# Tuning a helical minibinder against a putative thiol peroxidase

The surface covered here belongs to a putative bacterial thiol peroxidase. It is a patchwork: greasy side chains, several of them phenylalanines, sit among arginines and lysines, with polar loops between. The binder is a 66-residue bundle of helices. Structures and rankings alike are a computational model's predictions, and nothing here was observed in an experiment.

Target sequence: MARSGAVTFKGSPMTLLGDELKVGANAPEFTLHYFEGGLKTITLADLKGKPSILSIVPSLDTGICQLQTKRFNTELAALGDKINAVTVSRDLPFAMNRFCGAEDIKSMKVGSDYQSGEFGSKFGLTIDELKLLARAVYVLDANGKVVYAEIVPEVAQEPNYGPALEALKAQL

Starting binder sequence: GEEEEDVEYILEAWSERSLRAFREFVKAYKEGQISKDELKNVYEAVKSYMIESYREKLEEEYRKAI

Here is the predicted structure of the unmutated complex.
Amino acid sequence: MARSGAVTFKGSPMTLLGDELKVGANAPEFTLHYFEGGLKTITLADLKGKPSILSIVPSLDTGICQLQTKRFNTELAALGDKINAVTVSRDLPFAMNRFCGAEDIKSMKVGSDYQSGEFGSKFGLTIDELKLLARAVYVLDANGKVVYAEIVPEVAQEPNYGPALEALKAQL
Amino acid sequence: GEEEEDVEYILEAWSERSLRAFREFVKAYKEGQISKDELKNVYEAVKSYMIESYREKLEEEYRKAI
Repeated sequence: MARSGAVTFKGSPMTLLGDELKVGANAPEFTLHYFEGGLKTITLADLKGKPSILSIVPSLDTGICQLQTKRFNTELAALGDKINAVTVSRDLPFAMNRFCGAEDIKSMKVGSDYQSGEFGSKFGLTIDELKLLARAVYVLDANGKVVYAEIVPEVAQEPNYGPALEALKAQL
Repeated sequence: GEEEEDVEYILEAWSERSLRAFREFVKAYKEGQISKDELKNVYEAVKSYMIESYREKLEEEYRKAI
């Protein structure tokens, strides 16, 4: 289902493809990709067993996406192995690796939706006009149920960090 | 209009970054870190989202690698 005007980019209305994934729903299965000595995957099944935060951005190599990723990297460092933290975008794995190296991102894993766009379609986050993901934050409990969801209405603005972090910590 | 120009600039920037990243995948393939099928999958995925001028460059890079 196309959701016309669901978000804006610099004030211009944009269309999100697919259905919105809401709080209380079970997150759909997905496969994200990263490169580490070969192409590897992160799936929902890999995340189960711990609460997770998914920091979703259009592209890591832009200003606001850098702020979001760096902010969560800093805020999540103290939680360590108690949670899963994943930055998600449609950037290719090598592009994500370059960003993480340059910005010293250590508290976040990277997961690319480049291959099929499965994550974007199942979460209803693909911006039709850009073919990139909307800016969003999702928190999942240890069983993969959505306990927090924010789709940022203006893609060029930062998400609400406090409520997302509170929701994540409540799952510990 | 203005919205079309913004989209075009974003798609061009994404296409350029993706071509750069694709060259790294070609290197990984030549070094045995990914398979020929994996390289093909990356190629097909990237091609579907690139603007036309970058698709031609991507295709040439892929043909040379295989």

The binder's first helix did most of the work. Near its start it faced the target's Phe9, Ser12 and Leu130. Its middle lay by Ser59, Asp61 and Leu132, and its far end reached Leu92, Phe94 and Arg98. The second helix covered target residues Tyr114, Arg90 and Lys131. Each mutant below was compared with the parent, the best design up to that point.

## I10F

Ile10, in the first helix, rested against the target's Phe9. The replacement put a larger, aromatic side chain there. The mutant was predicted to rank about level with its parent, which stayed in place. Phe10 kept Phe9 and also reached target residues Thr62, Leu130 and Leu132. The wider contact probably added little that the model valued.

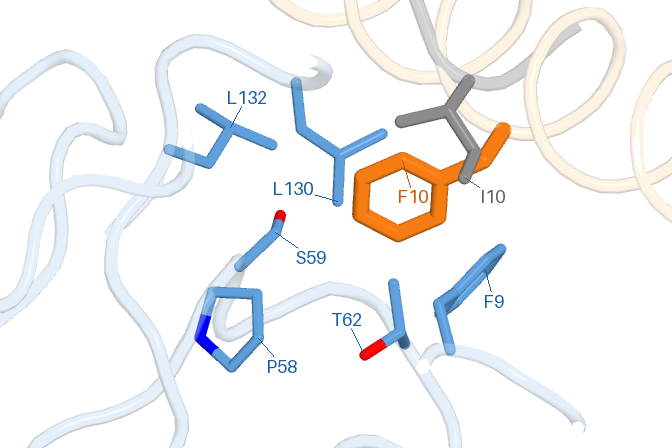
Close-up of I10F, with the old side chain in gray, the new one in orange and target residues Phe9, Pro58, Ser59, Thr62, Leu130 and Leu132 in blue. Each close-up shows one of several predicted models, with close polar atoms joined by dashes; only those that persist from model to model count as bonds in the text.

## F22L

Phe22, also in the first helix, only grazed the target's Leu92. Leucine is smaller and not aromatic. This mutant was predicted to rank worse, and the parent was kept. Leu22 touched Leu92 just as lightly as before, and binder Glu24 even gained a salt bridge with target Arg98, while Glu3 lost Ser12. These contacts do not explain the drop.

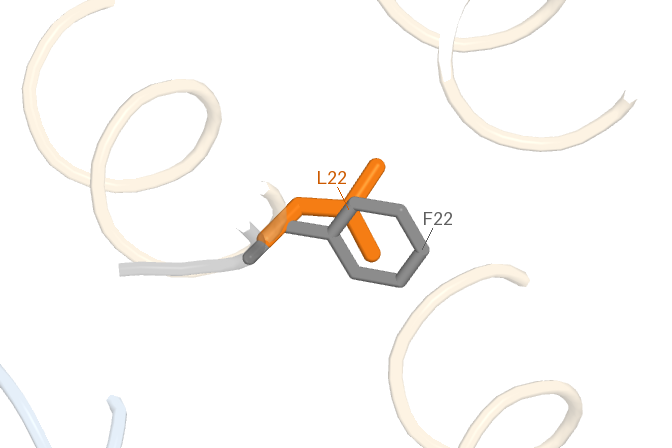
Close-up of F22L, where no target residue is near enough to be drawn.

## D6K + L11V

Two first-helix residues changed together. Asp6 lay against target Phe9, and Leu11 against target Leu130. Lysine reversed the charge at the first position, and valine shortened the side chain at the second. The model placed the pair below the parent, which was retained. Lys6 lost Phe9 and came only loosely near the target's Lys10, a like charge, while Val11 made just faint contact with Glu129 and Leu130. Tyr49 also lost its contacts with Arg90 and Lys131. Like charges and a smaller side chain may both have hurt, but the pair cannot be separated.

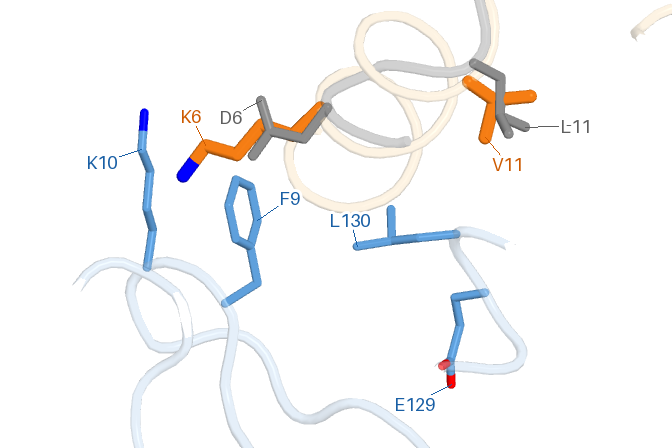
Close-up of D6K and L11V, with target residues Phe9, Lys10, Glu129 and Leu130.

## E24D

Glu24, toward the far end of the first helix, lay against the target's Phe94. Aspartate keeps the negative charge on a shorter side chain. The mutant was predicted to rank better and became the new parent. Asp24 still touched Phe94 and now formed a salt bridge with target Arg98. That pairing of opposite charges is the likely reason, and no other replacement shared the credit.

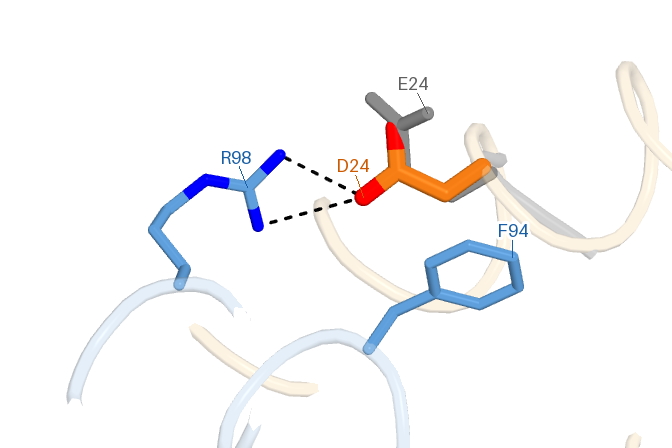
Close-up of E24D, with target residues Phe94 and Arg98.

## I10F, on the Asp24 parent

The same replacement was tried in the new background, where Ile10 again sat on target Phe9. Again the prediction was a near tie, and the parent did not change. Phe10 touched Phe9, Pro58, Ser59, Thr62 and Leu132, and Trp14 gained a hydrogen bond to Asp91. As before, the broader contact brought no clear predicted benefit.

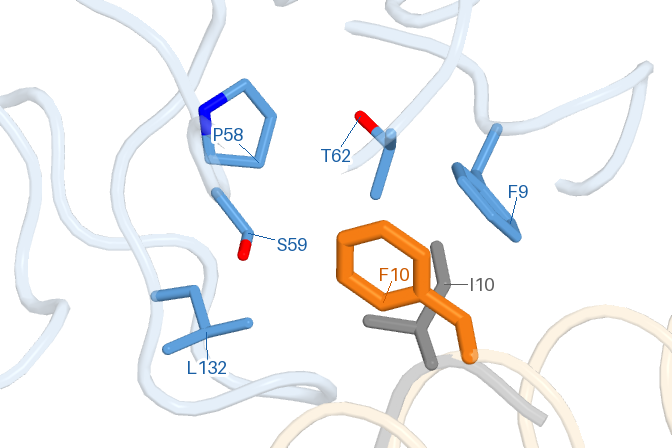
Close-up of I10F in the Asp24 background, with target residues Phe9, Pro58, Ser59, Thr62 and Leu132.

## S18N + Y49I

Ser18, in the first helix, made slight contact with the target's Leu92. Tyr49, in the second, lay on Arg90 and Lys131 and hydrogen-bonded to Arg90. One replacement brought in a longer polar side chain, the other a purely greasy one. Together they were predicted to rank better, and this mutant became the parent. The Asn18 side chain hydrogen-bonded to the backbone of Leu92. Ile49 gave up the hydrogen bond to Arg90 but kept contact with Arg90 and Lys131 and added Leu132. Both changes look plausible as contributors, but neither was tested alone.

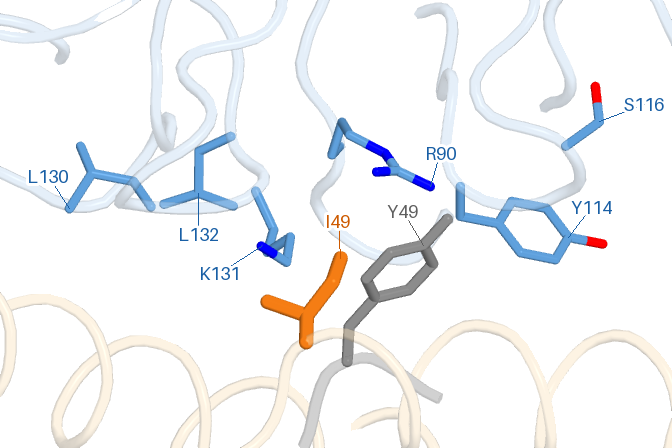
Close-up of Y49I, with target residues Arg90, Tyr114, Ser116, Leu130, Lys131 and Leu132.

## E52R

Glu52, beyond the second helix, had no steady contact with the target. Arginine reversed its charge. The predicted ranking hardly moved, so the parent remained. Arg52 had no steady contact either, which fits a position outside the interface.

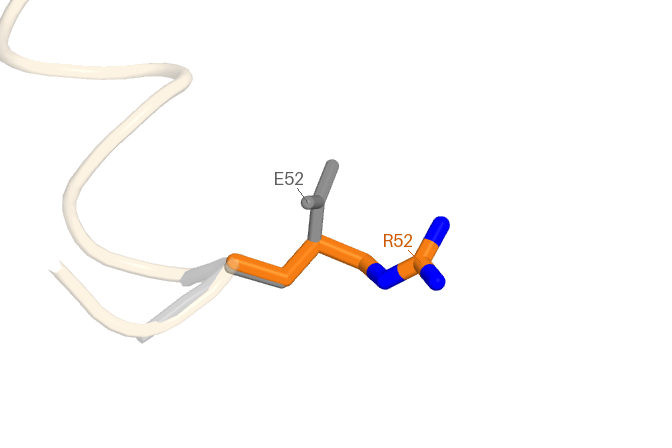
Close-up of E52R, where no target residue is near enough to be drawn.

## I10E + A45M

Ile10 still rested on target Phe9, and Ala45, in the second helix, on target Tyr114. The mutant gave the first position a negative charge and the second a longer, greasy side chain. It was predicted to rank far worse, and the parent was kept. Glu10 stayed near Phe9 and formed a salt bridge with the target's Lys10, while Met45 touched both Leu92 and Tyr114. A charge set against an aromatic ring may have cost more than the salt bridge returned, though the larger Met45 could share the blame.

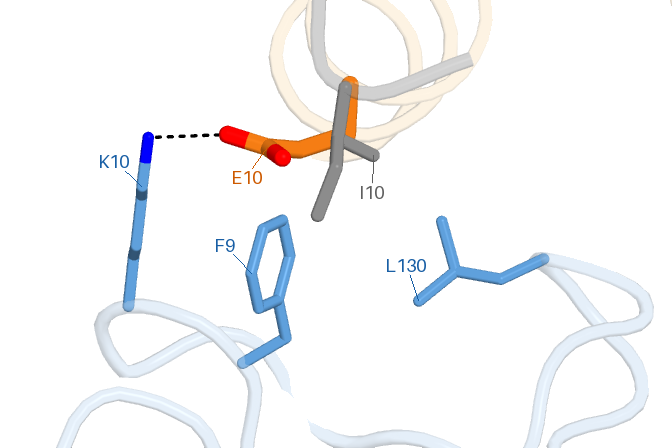
Close-up of I10E, with target residues Phe9, Lys10 and Leu130.

## N18Y + F25I

Asn18 held the backbone of target Leu92. Phe25, further along the same helix, touched Leu39, Leu92, Pro93 and Phe94. Tyrosine and isoleucine took their places. The model ranked this mutant far below the parent, which stayed. Tyr18 hydrogen-bonded to the backbone of Arg90 instead, and Ile25 kept only Phe94. The smaller, non-aromatic side chain at 25 probably filled its site poorly, although the two changes were not separated.

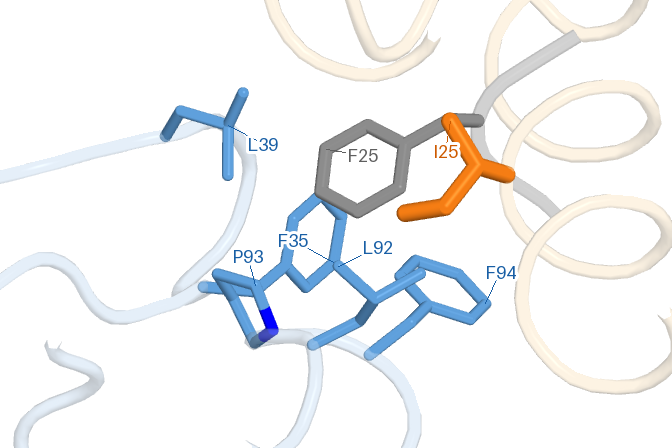
Close-up of F25I, with target residues Phe35, Leu39, Leu92, Pro93 and Phe94.

## E3K + I10F + N41P

Three positions changed at once. Glu3, near the start of the first helix, touched target Ser12; Ile10 sat on Phe9; and Asn41, in the second helix, lay lightly by Tyr114 and Gln115. The mutant was predicted to rank better and took over as parent. Lys3 formed a salt bridge with target Glu129, hydrogen-bonded to the backbone of Pro13 and touched Ser12 and Met14. Phe10 spread over Phe9, Pro58, Ser59, Thr62 and Leu132, and Pro41 rested on Gln115. The new opposite-charge pair at Lys3 is a reasonable explanation, since I10F alone had twice made little difference, but that was in earlier parents and the trio was never split.

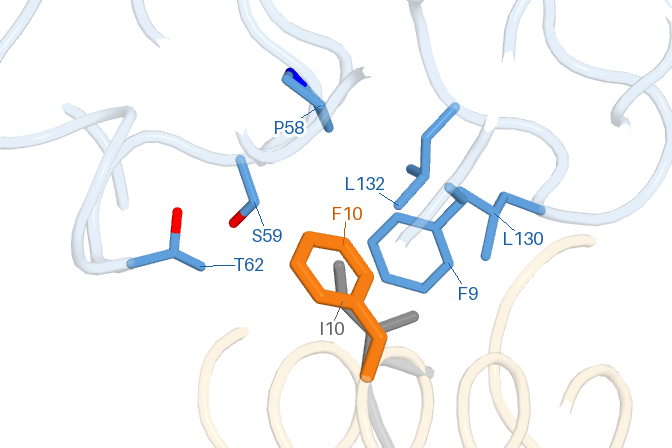
Close-up of I10F within the triple mutant, with target residues Phe9, Pro58, Ser59, Thr62, Leu130 and Leu132.

## R20L + F25Y + I34V

Arg20 lay against the target's Arg98 despite their like charges. Phe25 covered Leu39, Leu92, Pro93 and Phe94, and Ile34, in the loop between helices, lightly met Phe35 and Leu39. The replacements removed a charge, added a hydroxyl and trimmed a greasy side chain. The predicted ranking was worse, and the parent held. Leu20 had little contact with Arg98, Tyr25 kept all four of Phe25's neighbors, and Val34 rested on Phe35. Ala28 and Gln33 lost Phe35. A polar hydroxyl in a greasy site may have counted against Tyr25, but the contacts do not single out a cause.

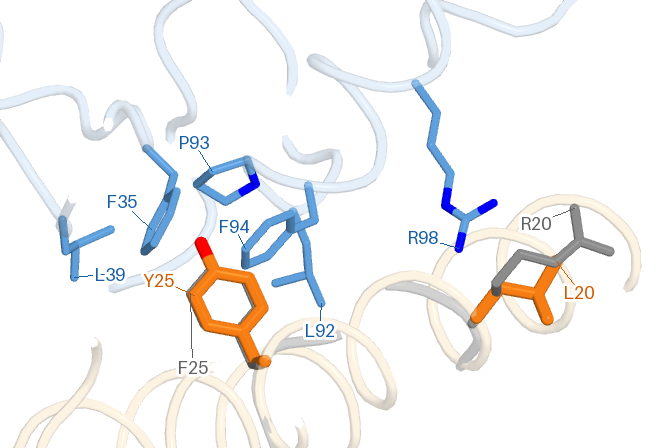
Close-up of R20L and F25Y, with target residues Phe35, Leu39, Leu92, Pro93, Phe94 and Arg98.

## R17L + A21Q + D24A

All three residues sat in the first helix. The Arg17 side chain hydrogen-bonded to Ser59 and to the backbone of Asp61, also touching Asp61. Ala21 nestled against Leu92, Phe94 and Ala95, and Asp24 held its salt bridge with Arg98. The mutant was predicted to rank far worse, leaving the parent unchanged. The model no longer settled on a reliable placement, so no new contacts can be read. Losing two charged side chains that faced opposite charges is a likely factor, with the bulkier Gln21 another possibility.

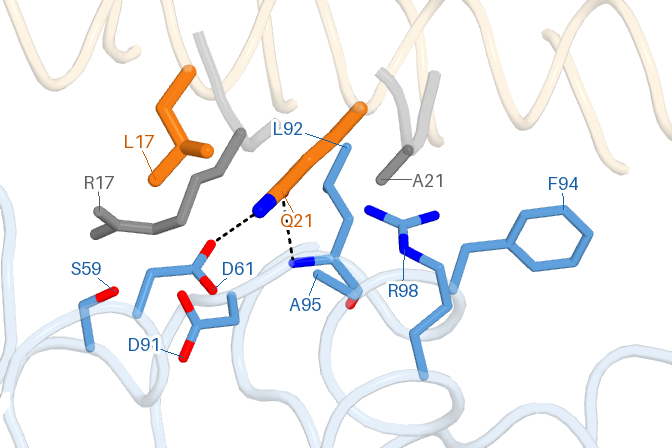
Close-up of R17L and A21Q, with target residues Ser59, Asp61, Asp91, Leu92, Phe94, Ala95 and Arg98.

## V42A

Val42, in the second helix, touched the target's Leu92 and Tyr114. Alanine is smaller but still non-polar. The two designs were predicted to rank about equally, and the parent was retained. Ala42 kept Leu92 and lost Tyr114, while Phe25 gained contact with Tyr114, which may have made up for the loss.

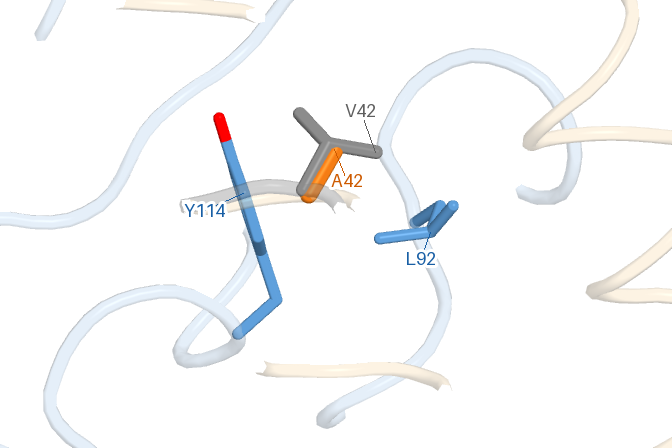
Close-up of V42A, with target residues Leu92 and Tyr114.

## D6W + I49T

Asp6 lay by target Phe9 and Lys10, and Ile49 by Arg90, Lys131 and Leu132. Tryptophan replaced a charge with a large aromatic, and threonine brought in a smaller, more polar side chain. This mutant was predicted to rank worse, and the parent stayed. Trp6 kept only Lys10, and Thr49 lost Arg90. Giving up a negative charge beside a lysine may have mattered, as may the lost greasy contact, but the pair does not say which.

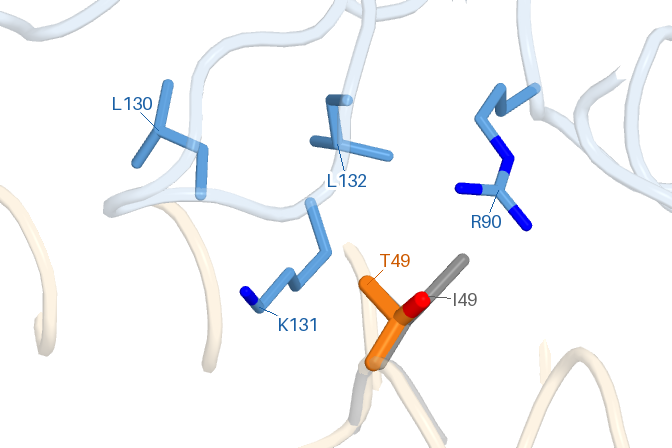
Close-up of I49T, with target residues Arg90, Leu130, Lys131 and Leu132.

## K3S + W14F + S35T

Lys3 held its salt bridge with Glu129 and its neighbors Ser12, Pro13 and Met14. Trp14 hydrogen-bonded to Asp91 and touched Leu132. Ser35, in the loop, had no steady target contact. The mutant was predicted to rank far worse, so the parent was kept. Ser3 reached only Ser12, and Phe14 touched Arg90, Asp91 and Leu132 without the hydrogen bond. Thr35 remained clear of the target. The lost salt bridge and the lost hydrogen bond are both credible causes.

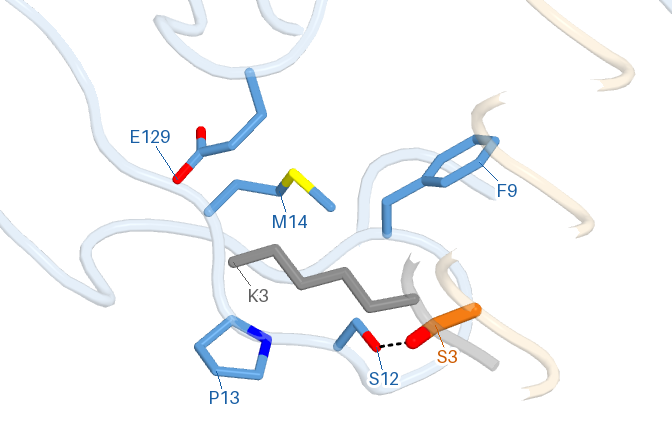
Close-up of K3S, with target residues Phe9, Ser12, Pro13, Met14 and Glu129.

## K3N + D24H

Lys3 and Asp24 each held a salt bridge, with target Glu129 and Arg98 respectively. Asparagine and histidine replaced them. The predicted ranking was worse, and the parent remained. Asn3 hydrogen-bonded to Ser12, and His24 still touched Phe94, but both salt bridges were gone. Their loss is the likeliest reason, without showing which mattered more.

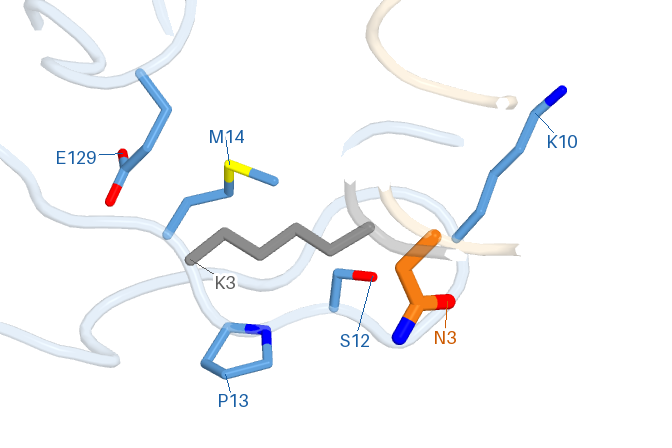
Close-up of K3N, with target residues Lys10, Ser12, Pro13, Met14 and Glu129.

## R17H + I34Y + E38L

Arg17 held Ser59 and Asp61, Ile34 lightly met Phe35 and Leu39, and Glu38, in the second helix, lay on Leu39. The mutant was predicted to rank far worse, and the parent stood. His17 kept Asp61 but lost Ser59, Tyr34 touched Phe35 and Phe94, and Leu38 stayed on Leu39. The shorter histidine may have been a poor stand-in for arginine, but three changes came together.

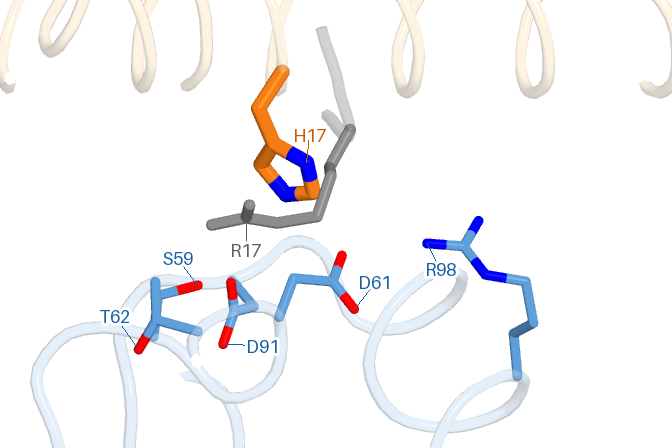
Close-up of R17H, with target residues Ser59, Asp61, Thr62, Asp91 and Arg98.

## The final design

The best design overall was the parent set by E3K + I10F + N41P, which also carried E24D, S18N and Y49I. It was predicted to rank far better than the starting binder.

Final binder sequence: GEKEEDVEYFLEAWSERNLRAFRDFVKAYKEGQISKDELKPVYEAVKSIMIESYREKLEEEYRKAI

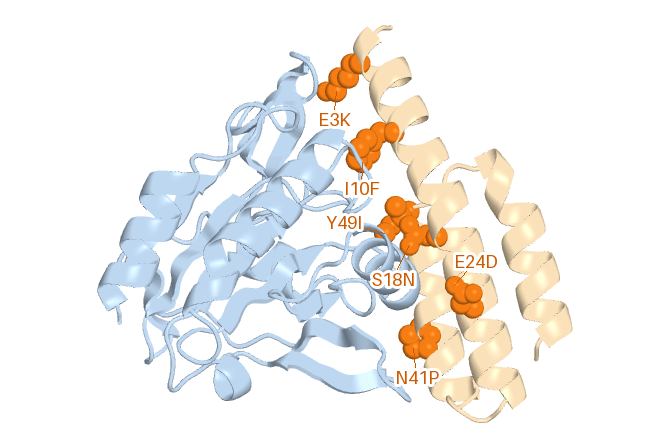
The whole final complex, with the target in pale blue, the binder in pale orange and the side chains that differ from the start as orange spheres.

## What this target wants from a binder

The predictions favored a first helix that matches charge to charge at its edges and stays greasy between them. The clearest lesson is at binder position 24, where aspartate, facing target Arg98, improved on glutamate by itself. Lysine at 3, facing Glu129, and arginine at 17, by Asp61, fit the same pattern, but every test of them came alongside other changes.

At position 10, isoleucine and phenylalanine were about equal when swapped alone, while glutamate appeared only in a mutant that fell far behind. Phenylalanine at 25 suited the pocket of Leu39, Leu92, Pro93 and Phe94 better than the isoleucine or tyrosine mutants did, again in combinations. Tryptophan at 14, asparagine at 18 and isoleucine at 49 belonged to the best design, with similar doubt about their separate worth.

Some positions were forgiving: 42 accepted valine or alanine, and 52 lay outside the interface. Position 22 was not, although it hardly met the target. What the predictions advised against was dropping charges that face an opposite charge, placing a negative charge on Phe9, and judging a replacement by its number of new neighbors alone.